Client: How can a nanobody grip a site that mixes exposed aromatic rings with acids, bases and histidines, satisfying the charges while covering the greasy patches? The target is the deoxyribonuclease YcfH from Bacillales.

Target sequence: MLFDTHVHLNAEQFNEDLQEVIDRAIAEGVTNMVVVGFDEITIKKAIELAESYDFLYASVGWHPVDAIDMTQEHLDWLKELASHPKVVALGEMGLDYYWDKSPKEIQKEVFRKQIRLAKEVQLPIIIHNRDATADIVEVLKEENAGEVGGIMHCFSGSVETALECVEMNFYISLGGPVTFKNAKKRRKSQRRFP

Starting nanobody: EVQLVESGGGLVRAGGSLRLSCAASLRFSIYSYLILGWFRQDPGKEREFVAAIKALSDSTSYPDSVKGRFTISKDNARNAVYLQMNNLKPEDTAVYYCAVYVRDLGTLDYYDYWGQGTQVTVSS

Predicted starting complex, target first:
Amino acid sequence: MLFDTHVHLNAEQFNEDLQEVIDRAIAEGVTNMVVVGFDEITIKKAIELAESYDFLYASVGWHPVDAIDMTQEHLDWLKELASHPKVVALGEMGLDYYWDKSPKEIQKEVFRKQIRLAKEVQLPIIIHNRDATADIVEVLKEENAGEVGGIMHCFSGSVETALECVEMNFYISLGGPVTFKNAKKRRKSQRRFP
Amino acid sequence: EVQLVESGGGLVRAGGSLRLSCAASLRFSIYSYLILGWFRQDPGKEREFVAAIKALSDSTSYPDSVKGRFTISKDNARNAVYLQMNNLKPEDTAVYYCAVYVRDLGTLDYYDYWGQGTQVTVSS
Repeated sequence: MLFDTHVHLNAEQFNEDLQEVIDRAIAEGVTNMVVVGFDEITIKKAIELAESYDFLYASVGWHPVDAIDMTQEHLDWLKELASHPKVVALGEMGLDYYWDKSPKEIQKEVFRKQIRLAKEVQLPIIIHNRDATADIVEVLKEENAGEVGGIMHCFSGSVETALECVEMNFYISLGGPVTFKNAKKRRKSQRRFP
Repeated sequence: EVQLVESGGGLVRAGGSLRLSCAASLRFSIYSYLILGWFRQDPGKEREFVAAIKALSDSTSYPDSVKGRFTISKDNARNAVYLQMNNLKPEDTAVYYCAVYVRDLGTLDYYDYWGQGTQVTVSS
């Protein structure tokens, strides 16, 4: 199975070492990927992999499902990591109203804080949206997130809403690996990307 | 395919206790991002979050409505998750669902799996 779809062959194969998944992608000719961290453990792993492989980069963020667990110390840590030369985006961040472990208002607060951090450090953002499109768009507008722009994954909204996101400096993605192509807009605003 | 099977529901008087179990067909300990949870739902109402545990870190989360009364735990050897429910109240009456959330590190794909549910009825 090729890298773009192979992470879903079966639960046991996918749940093996992420290192093995990456090695297989290299063997298939995939280059320049962003490993997306979204909690304490996955952020550390993303940084470790980005430091170990020239073609790997990291994104660091706090997932909306875990929003209730984010502290100011975590936000300060994200800011520190944003200076790392291999960190190319903030995220994954956003809203998930389907697996709503975290209350919606806490999710929105955490999402706003991370957008503000992204503007402070001048990094694009990677957005998770599940059943929350209207509130995603509202928060992006209110926080002027188009200043840094980014990628919205797993979009399932209307064509009209998708056009609004594009007008706000966001790319729409349906999933799969985060590659250099997805980071093109970031390059115009960043000097740290190799 | 991931399967989740709940058990341990039933009828109990207010103030009583129940222990729900969920047997899962996946190994908890090999995932980098796996959240095990319990949700509940009354007919005609929205599903409500009850408890979650991260499989790798054992970090737990509860809403105020059950905090201090309910405890989530897991057993990696059995690939099982449990919900100990103490000091039950009539408003705890619902169908309880075991759920699993998996996030793929290499992509932005996610998966969630749900059990068929087990009824908990708390009489006054």

Consultant: The starting design reaches into the site with CDR3, while CDR1, CDR2 and framework residues meet the surface around the target's Asp66, Trp99 and Lys101. All structures and binding effects here are computed, not measured. Numbering runs sequentially along each chain, without an antibody scheme. Each mutant is built on and compared with the template, the best design so far.

Client: What does p.Ile30Tyr do in CDR1?

Consultant: It is predicted to be beneficial and becomes the template. Ile30 only grazes the target's Glu12 and Asn15, whereas Tyr30 forms a main-chain hydrogen bond with the target's Ala11. The ring may help indirectly, by positioning the loop.

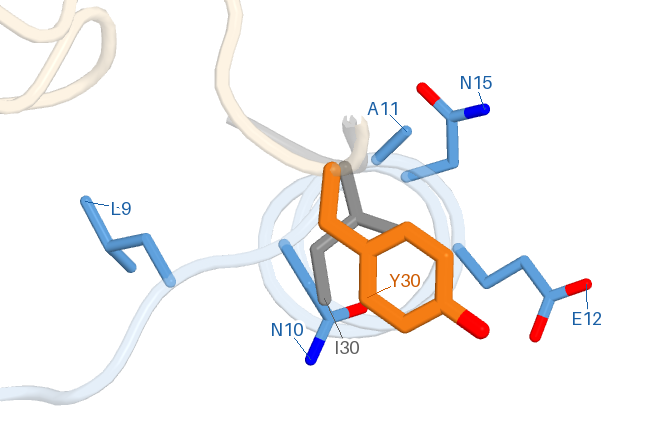
The p.Ile30Tyr site near Ala11, Glu12 and Asn15, with the old side chain gray, the new one orange and target residues blue. Each close-up shows one of several predicted models, with close polar atoms joined by dashes; the text follows the consensus of the predictions, so the two can differ.

Client: And p.Thr107Ile in CDR3?

Consultant: It ranks far worse. Thr107 rests against the target's Gly176 and Pro177, but Ile107 instead packs on its Thr5 and bonds to it through the backbone. The binder's Leu108 and Asp109 lose their hydrogen bonds to Gly176, suggesting that the larger, nonpolar side chain displaces this stretch.

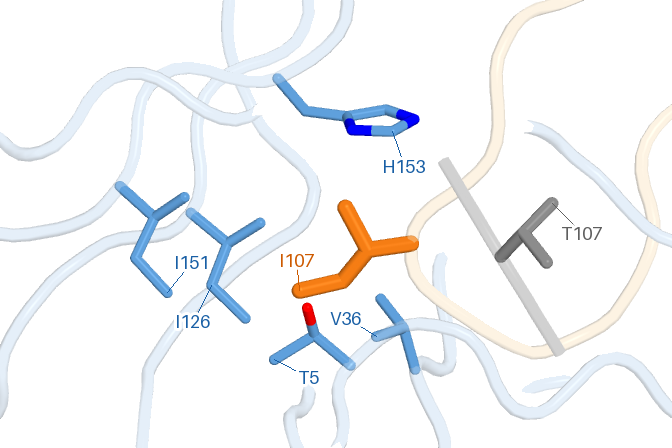
The p.Thr107Ile site with the target's Thr5, Val36 and His153, the old binder overlaid on the new pose.

Client: What about p.Ser32Tyr+p.Ile35Pro in CDR1?

Consultant: The pair is predicted to diminish binding. Both originals make only glancing contact; Tyr32 now leans on the target's Phe14, and Pro35 on its Val65, Trp99 and Lys101. However, the binder's Tyr33 loses its packing on Asp39, and Leu108 its bond to Gly176. Proline may strain the backbone, though neither mutation is isolated.

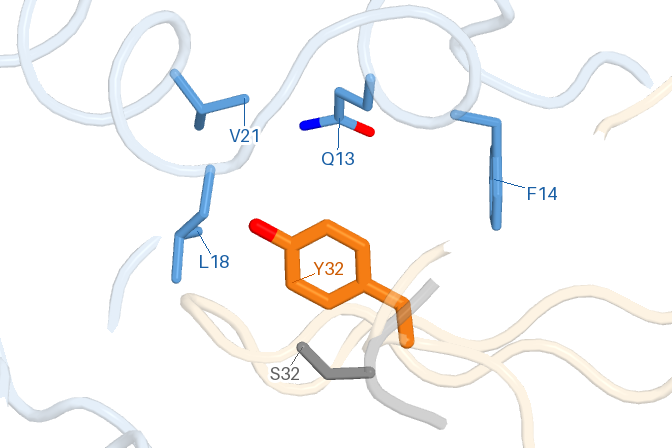
The p.Ser32Tyr site with the target's Gln13, Phe14 and Leu18, the old binder overlaid on the new pose.

Client: How does p.Asp104Ser in CDR3 fare?

Consultant: It is predicted to bind worse. Either residue merely brushes the target's Leu9 and Phe38, so direct contacts explain little. Elsewhere, the binder's Thr107 comes off the target's Pro177, and Ser61 off Lys101. Aspartate may help shape the loop.

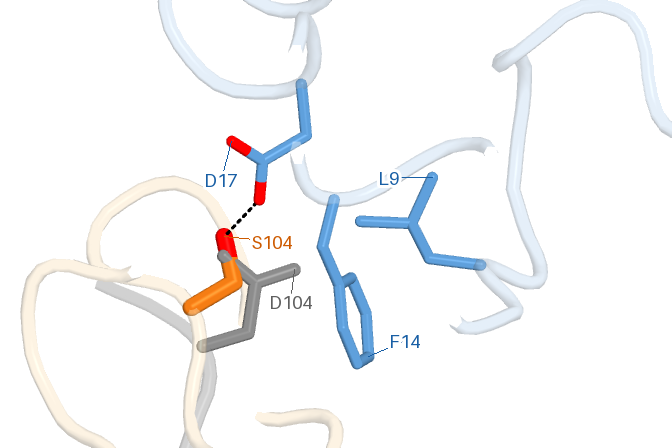
The p.Asp104Ser site beside the target's Leu9, Phe14 and Asp17.

Client: What happens with p.Tyr31Phe+p.Ser32Tyr in CDR1?

Consultant: The combination is predicted to be neutral, so the template stays. Position 31 skims the target's Asn10 and Ala11 with or without its hydroxyl. Tyr32 reaches farther than serine, lying against the target's Ala11, Asn15 and Lys45 and hydrogen bonding to that lysine, with no net advantage.

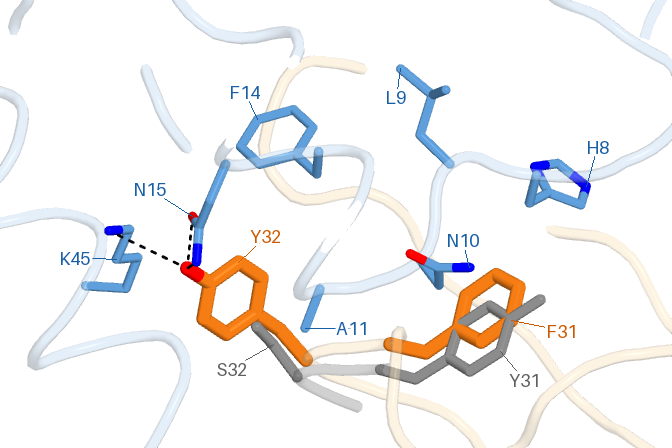
The p.Tyr31Phe+p.Ser32Tyr sites with the target's Asn10, Ala11, Asn15 and Lys45.

Client: And p.Val102Ile+p.Tyr111Ser in CDR3?

Consultant: This mutant ranks about the same and is set aside. Neither position keeps a lasting contact with the target before or after, which probably explains the tolerance.

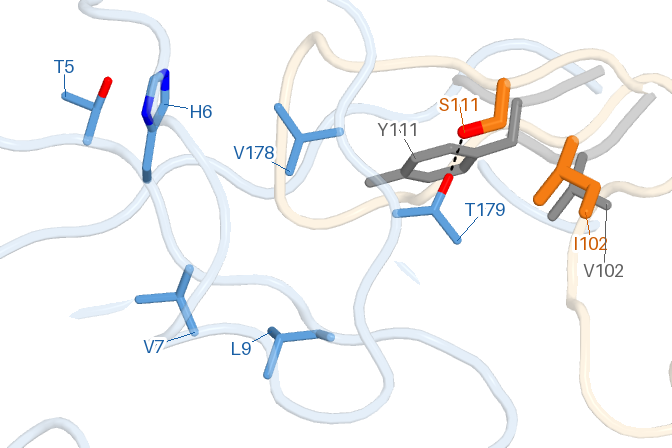
The p.Val102Ile+p.Tyr111Ser sites with the target's His6, Val7, Leu9 and Val178.

Client: What of p.Tyr30Arg+p.Arg103Pro, spanning CDR1 and CDR3?

Consultant: It is predicted to destabilize the complex. Arg30 bonds through its backbone to the target's Glu12 rather than Ala11. Pro103 still meets the target's Phe38 but cannot replace arginine's salt bridge to Glu92, and the binder's Leu108 loses its Gly176 bond. Either mutation could be responsible.

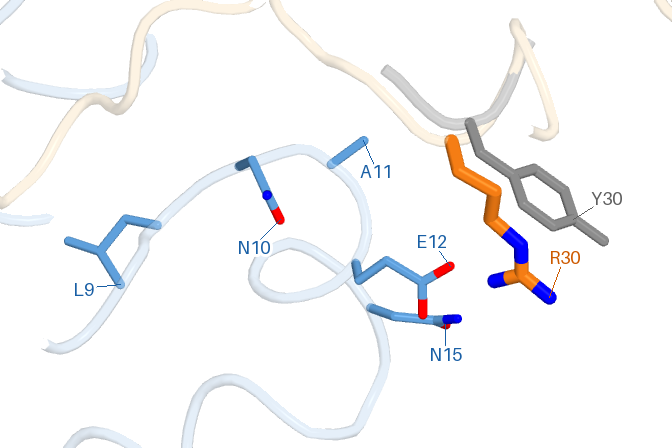
The p.Tyr30Arg site beside the target's Asn10, Ala11 and Glu12.

Client: What does p.Ser61Asn do in CDR2?

Consultant: It is predicted to leave binding unchanged and is not kept. Asn61 retains serine's packing on the target's Lys101, and its amide adds hydrogen bonds to that residue and Asp69. Meanwhile, the binder's Leu108 and Asp109 lose their bonds to the target's Gly176, perhaps cancelling the gain.

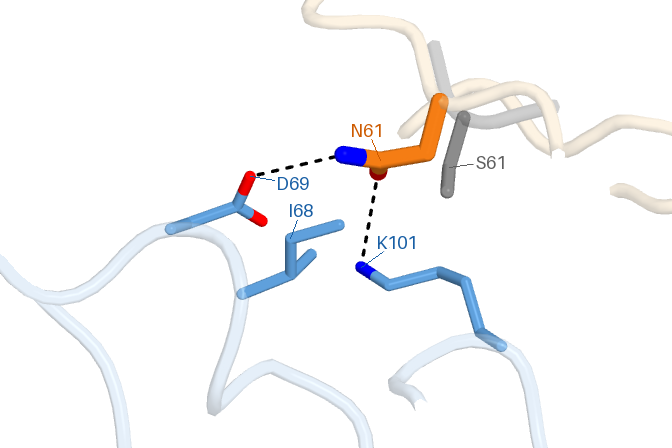
The p.Ser61Asn site with the target's Ile68, Asp69 and Lys101.

Client: How about p.Tyr30Ser+p.Tyr101Arg?

Consultant: The pair is predicted to be strongly deleterious. Ser30 loses the bond to the target's Ala11. In CDR3, Tyr101 nestles against the target's His63, Val65 and Trp99; Arg101 keeps Trp99 and pairs with Asp96, but sits near the target's positive Arg130. The binder shifts, and its Tyr33 lets go of Asp39 and Asp66. Repulsion may contribute, though the two mutations cannot be separated.

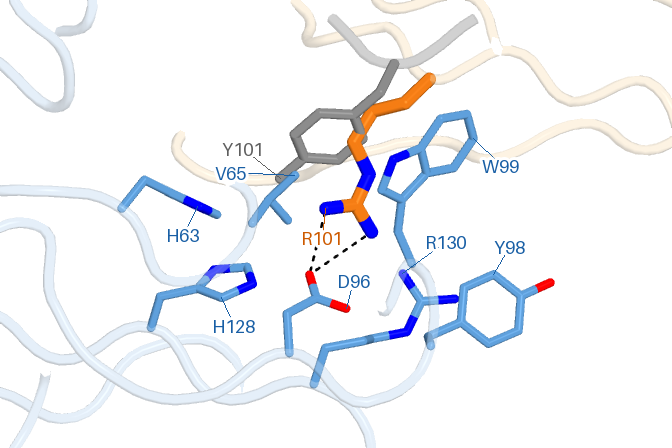
The p.Tyr101Arg site among the target's His63, Asp96, Trp99 and Arg130.

Client: And p.Ile35Asp+p.Gly106Tyr?

Consultant: Together they are predicted to be neutral, and neither is adopted. Unlike the loosely engaged isoleucine, Asp35 forms a salt bridge with the target's Lys101, but it also approaches the like-charged Asp66. In CDR3, Tyr106 covers the target's Leu18, Val21 and Leu49, where glycine offers little. Gains and penalties may offset each other.

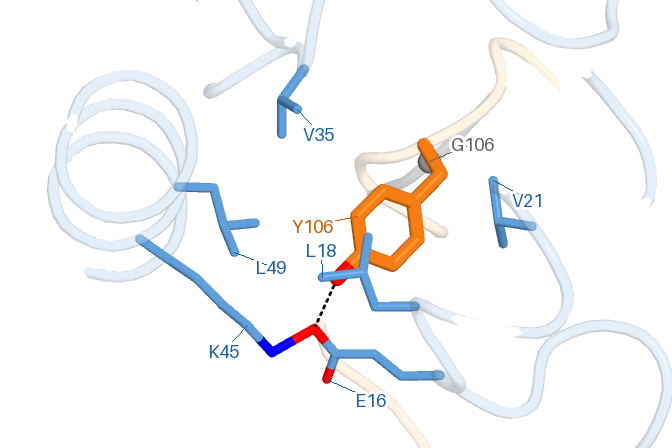
The p.Gly106Tyr site with the target's Leu18, Val21 and Leu49.

Client: What about p.Tyr30Ile+p.Arg103Leu?

Consultant: It ranks worse. Ile30 gives up the bond to the target's Ala11, while Leu103 lies on its Phe38 and His63 without the Glu92 salt bridge. The binder moves, and its Thr107 leaves Gly176 and Pro177. Isoleucine at 30 already ranks below tyrosine, so leucine's share is unclear.

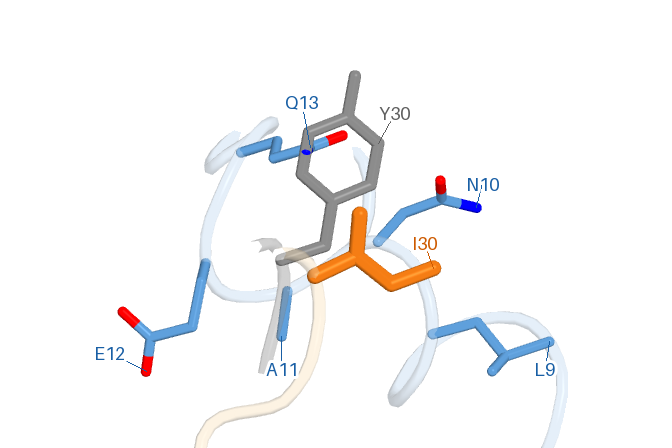
The p.Tyr30Ile site near the target's Leu9, Ala11 and Gln13.

Client: And p.Tyr30Arg alone?

Consultant: It is predicted to diminish binding. The backbone bond to the target's Ala11 disappears, and arginine only brushes its Asn10 and Gln13, finding no salt bridge. This loss could also account for part of the result with Pro103.

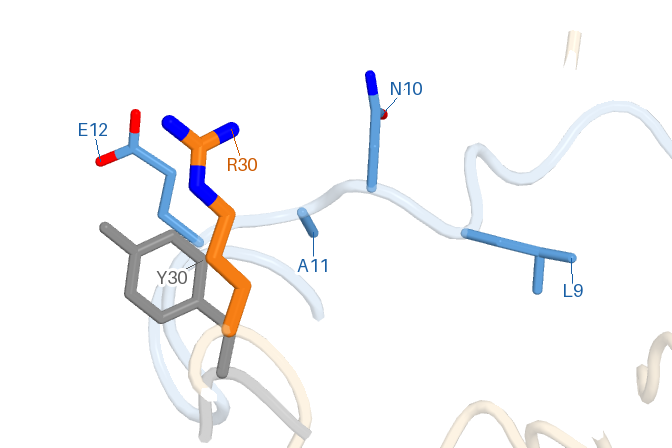
The p.Tyr30Arg site with the target's Leu9, Asn10, Ala11 and Glu12.

Client: How does p.Asp104Ser+p.Tyr110Leu in CDR3 do?

Consultant: It is predicted to bind worse. Ser104 remains marginal, near the target's Phe38. Tyr110 lies against the target's His128, Arg130, His153 and Cys154; leucine keeps only Arg130 and adds Phe155. A flat ring plausibly suits the histidines, but Ser104 ranks worse by itself, so leucine's cost is uncertain.

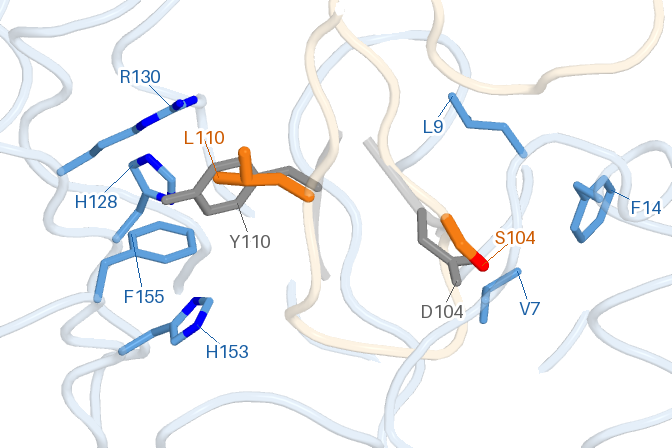
The p.Asp104Ser+p.Tyr110Leu sites with the target's Phe14, His128, Arg130, His153 and Phe155.

Client: What does p.Leu105Ile do in CDR3?

Consultant: It ranks level with the template, which stays. Both isomers pack against the target's Phe38, Thr42 and Lys45. Isoleucine trades the target's Phe14 and Val35 for packing and a backbone bond with Val36, so either hydrophobic shape seems acceptable.

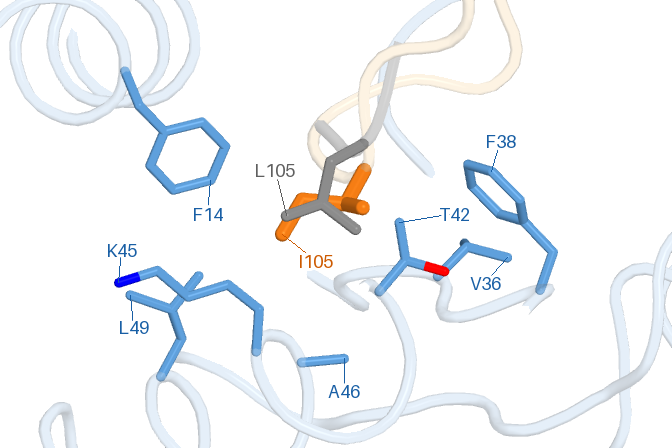
The p.Leu105Ile site among the target's Val36, Phe38, Thr42 and Lys45.

Client: And p.Val100Glu in CDR3?

Consultant: It is predicted to destabilize the complex severely. Both residues hardly reach the target's Trp99, yet the binder shifts and its Tyr110 loses the target's His153. Local contacts do not explain so large an effect; valine may support the base of the loop in a way a charged residue cannot.

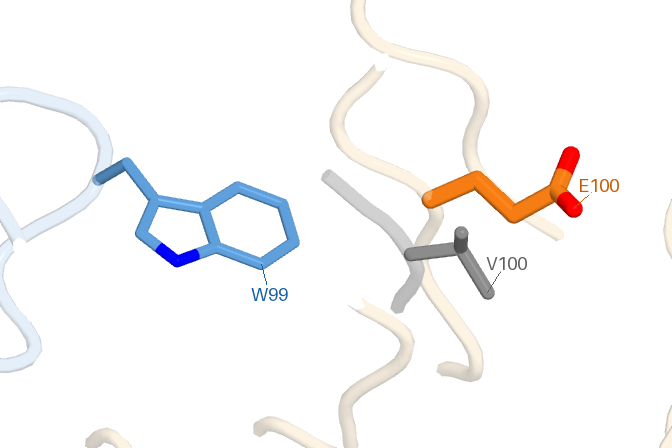
The p.Val100Glu site beside the target's Trp99.

Client: What about p.Tyr30Arg+p.Ile35Leu in CDR1?

Consultant: The pair is predicted to boost binding and becomes the template. Arg30 loses the bond to the target's Ala11 and just skims Asn15, but Leu35 packs on the target's Trp99 and Lys101, improving on isoleucine's light touch. The binder's Tyr31 and Val102 also settle on Phe14, and Tyr101 gains a hydrogen bond to His63 while leaving Val65. Since Arg30 alone ranks worse, leucine probably drives the gain, at least alongside arginine.

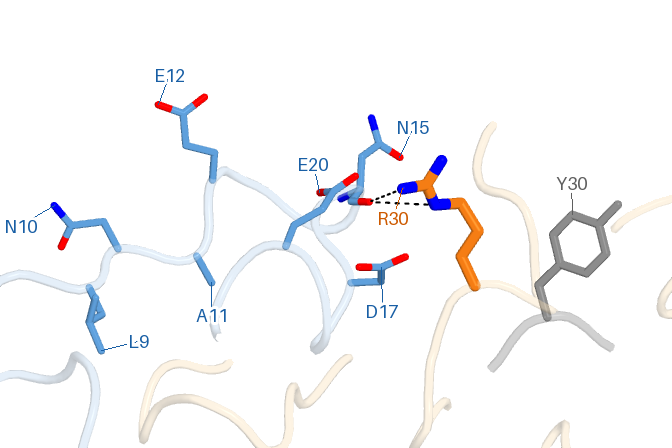
The p.Tyr30Arg site near the target's Ala11, Asn15, Asp17 and Glu20.

Client: Which design comes out best overall?

Consultant: That one, which is p.Ile30Arg+p.Ile35Leu relative to the start. It ranks far better than the starting nanobody, and its interface is predicted with confidence.

Final sequence: EVQLVESGGGLVRAGGSLRLSCAASLRFSRYSYLLLGWFRQDPGKEREFVAAIKALSDSTSYPDSVKGRFTISKDNARNAVYLQMNNLKPEDTAVYYCAVYVRDLGTLDYYDYWGQGTQVTVSS

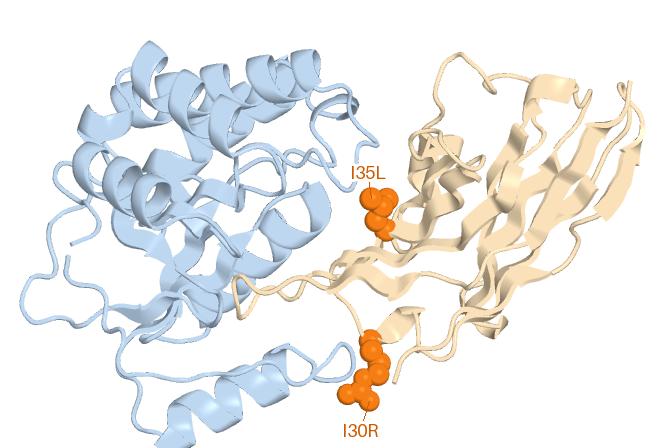
The final complex, with the target pale blue, the binder pale orange and side chains that differ from the start as orange spheres.

Client: So what does this target want from a binder?

Consultant: The predictions favor hydrophobic cover around the target's Trp99 and Lys101, supplied by the binder's Leu35, Phe39, Phe49 and Tyr101. Position 30 depends on context: tyrosine wins with Ile35, while arginine ranks well with Leu35.

In CDR3, they favor keeping Val100, Asp104 and the small, polar Thr107 beside the target's Gly176 and Pro177, with leucine or isoleucine at 105. The best model also seats the binder's Leu108 against the target's Ile126 and Val178, and Tyr110 against its histidines. The binder's Lys54 pairs with the target's Asp39 and Asp66, Arg103 with Glu92, and Asp112 with Arg130, although no mutant isolates these contributions.

The predictions argue against glutamate at 100, serine at 104, isoleucine at 107 and, less certainly, proline at 35 or a positive charge at 101. Extra contacts alone are a poor guide, especially when they come at the expense of the CDR3 bonds to the target's Gly176.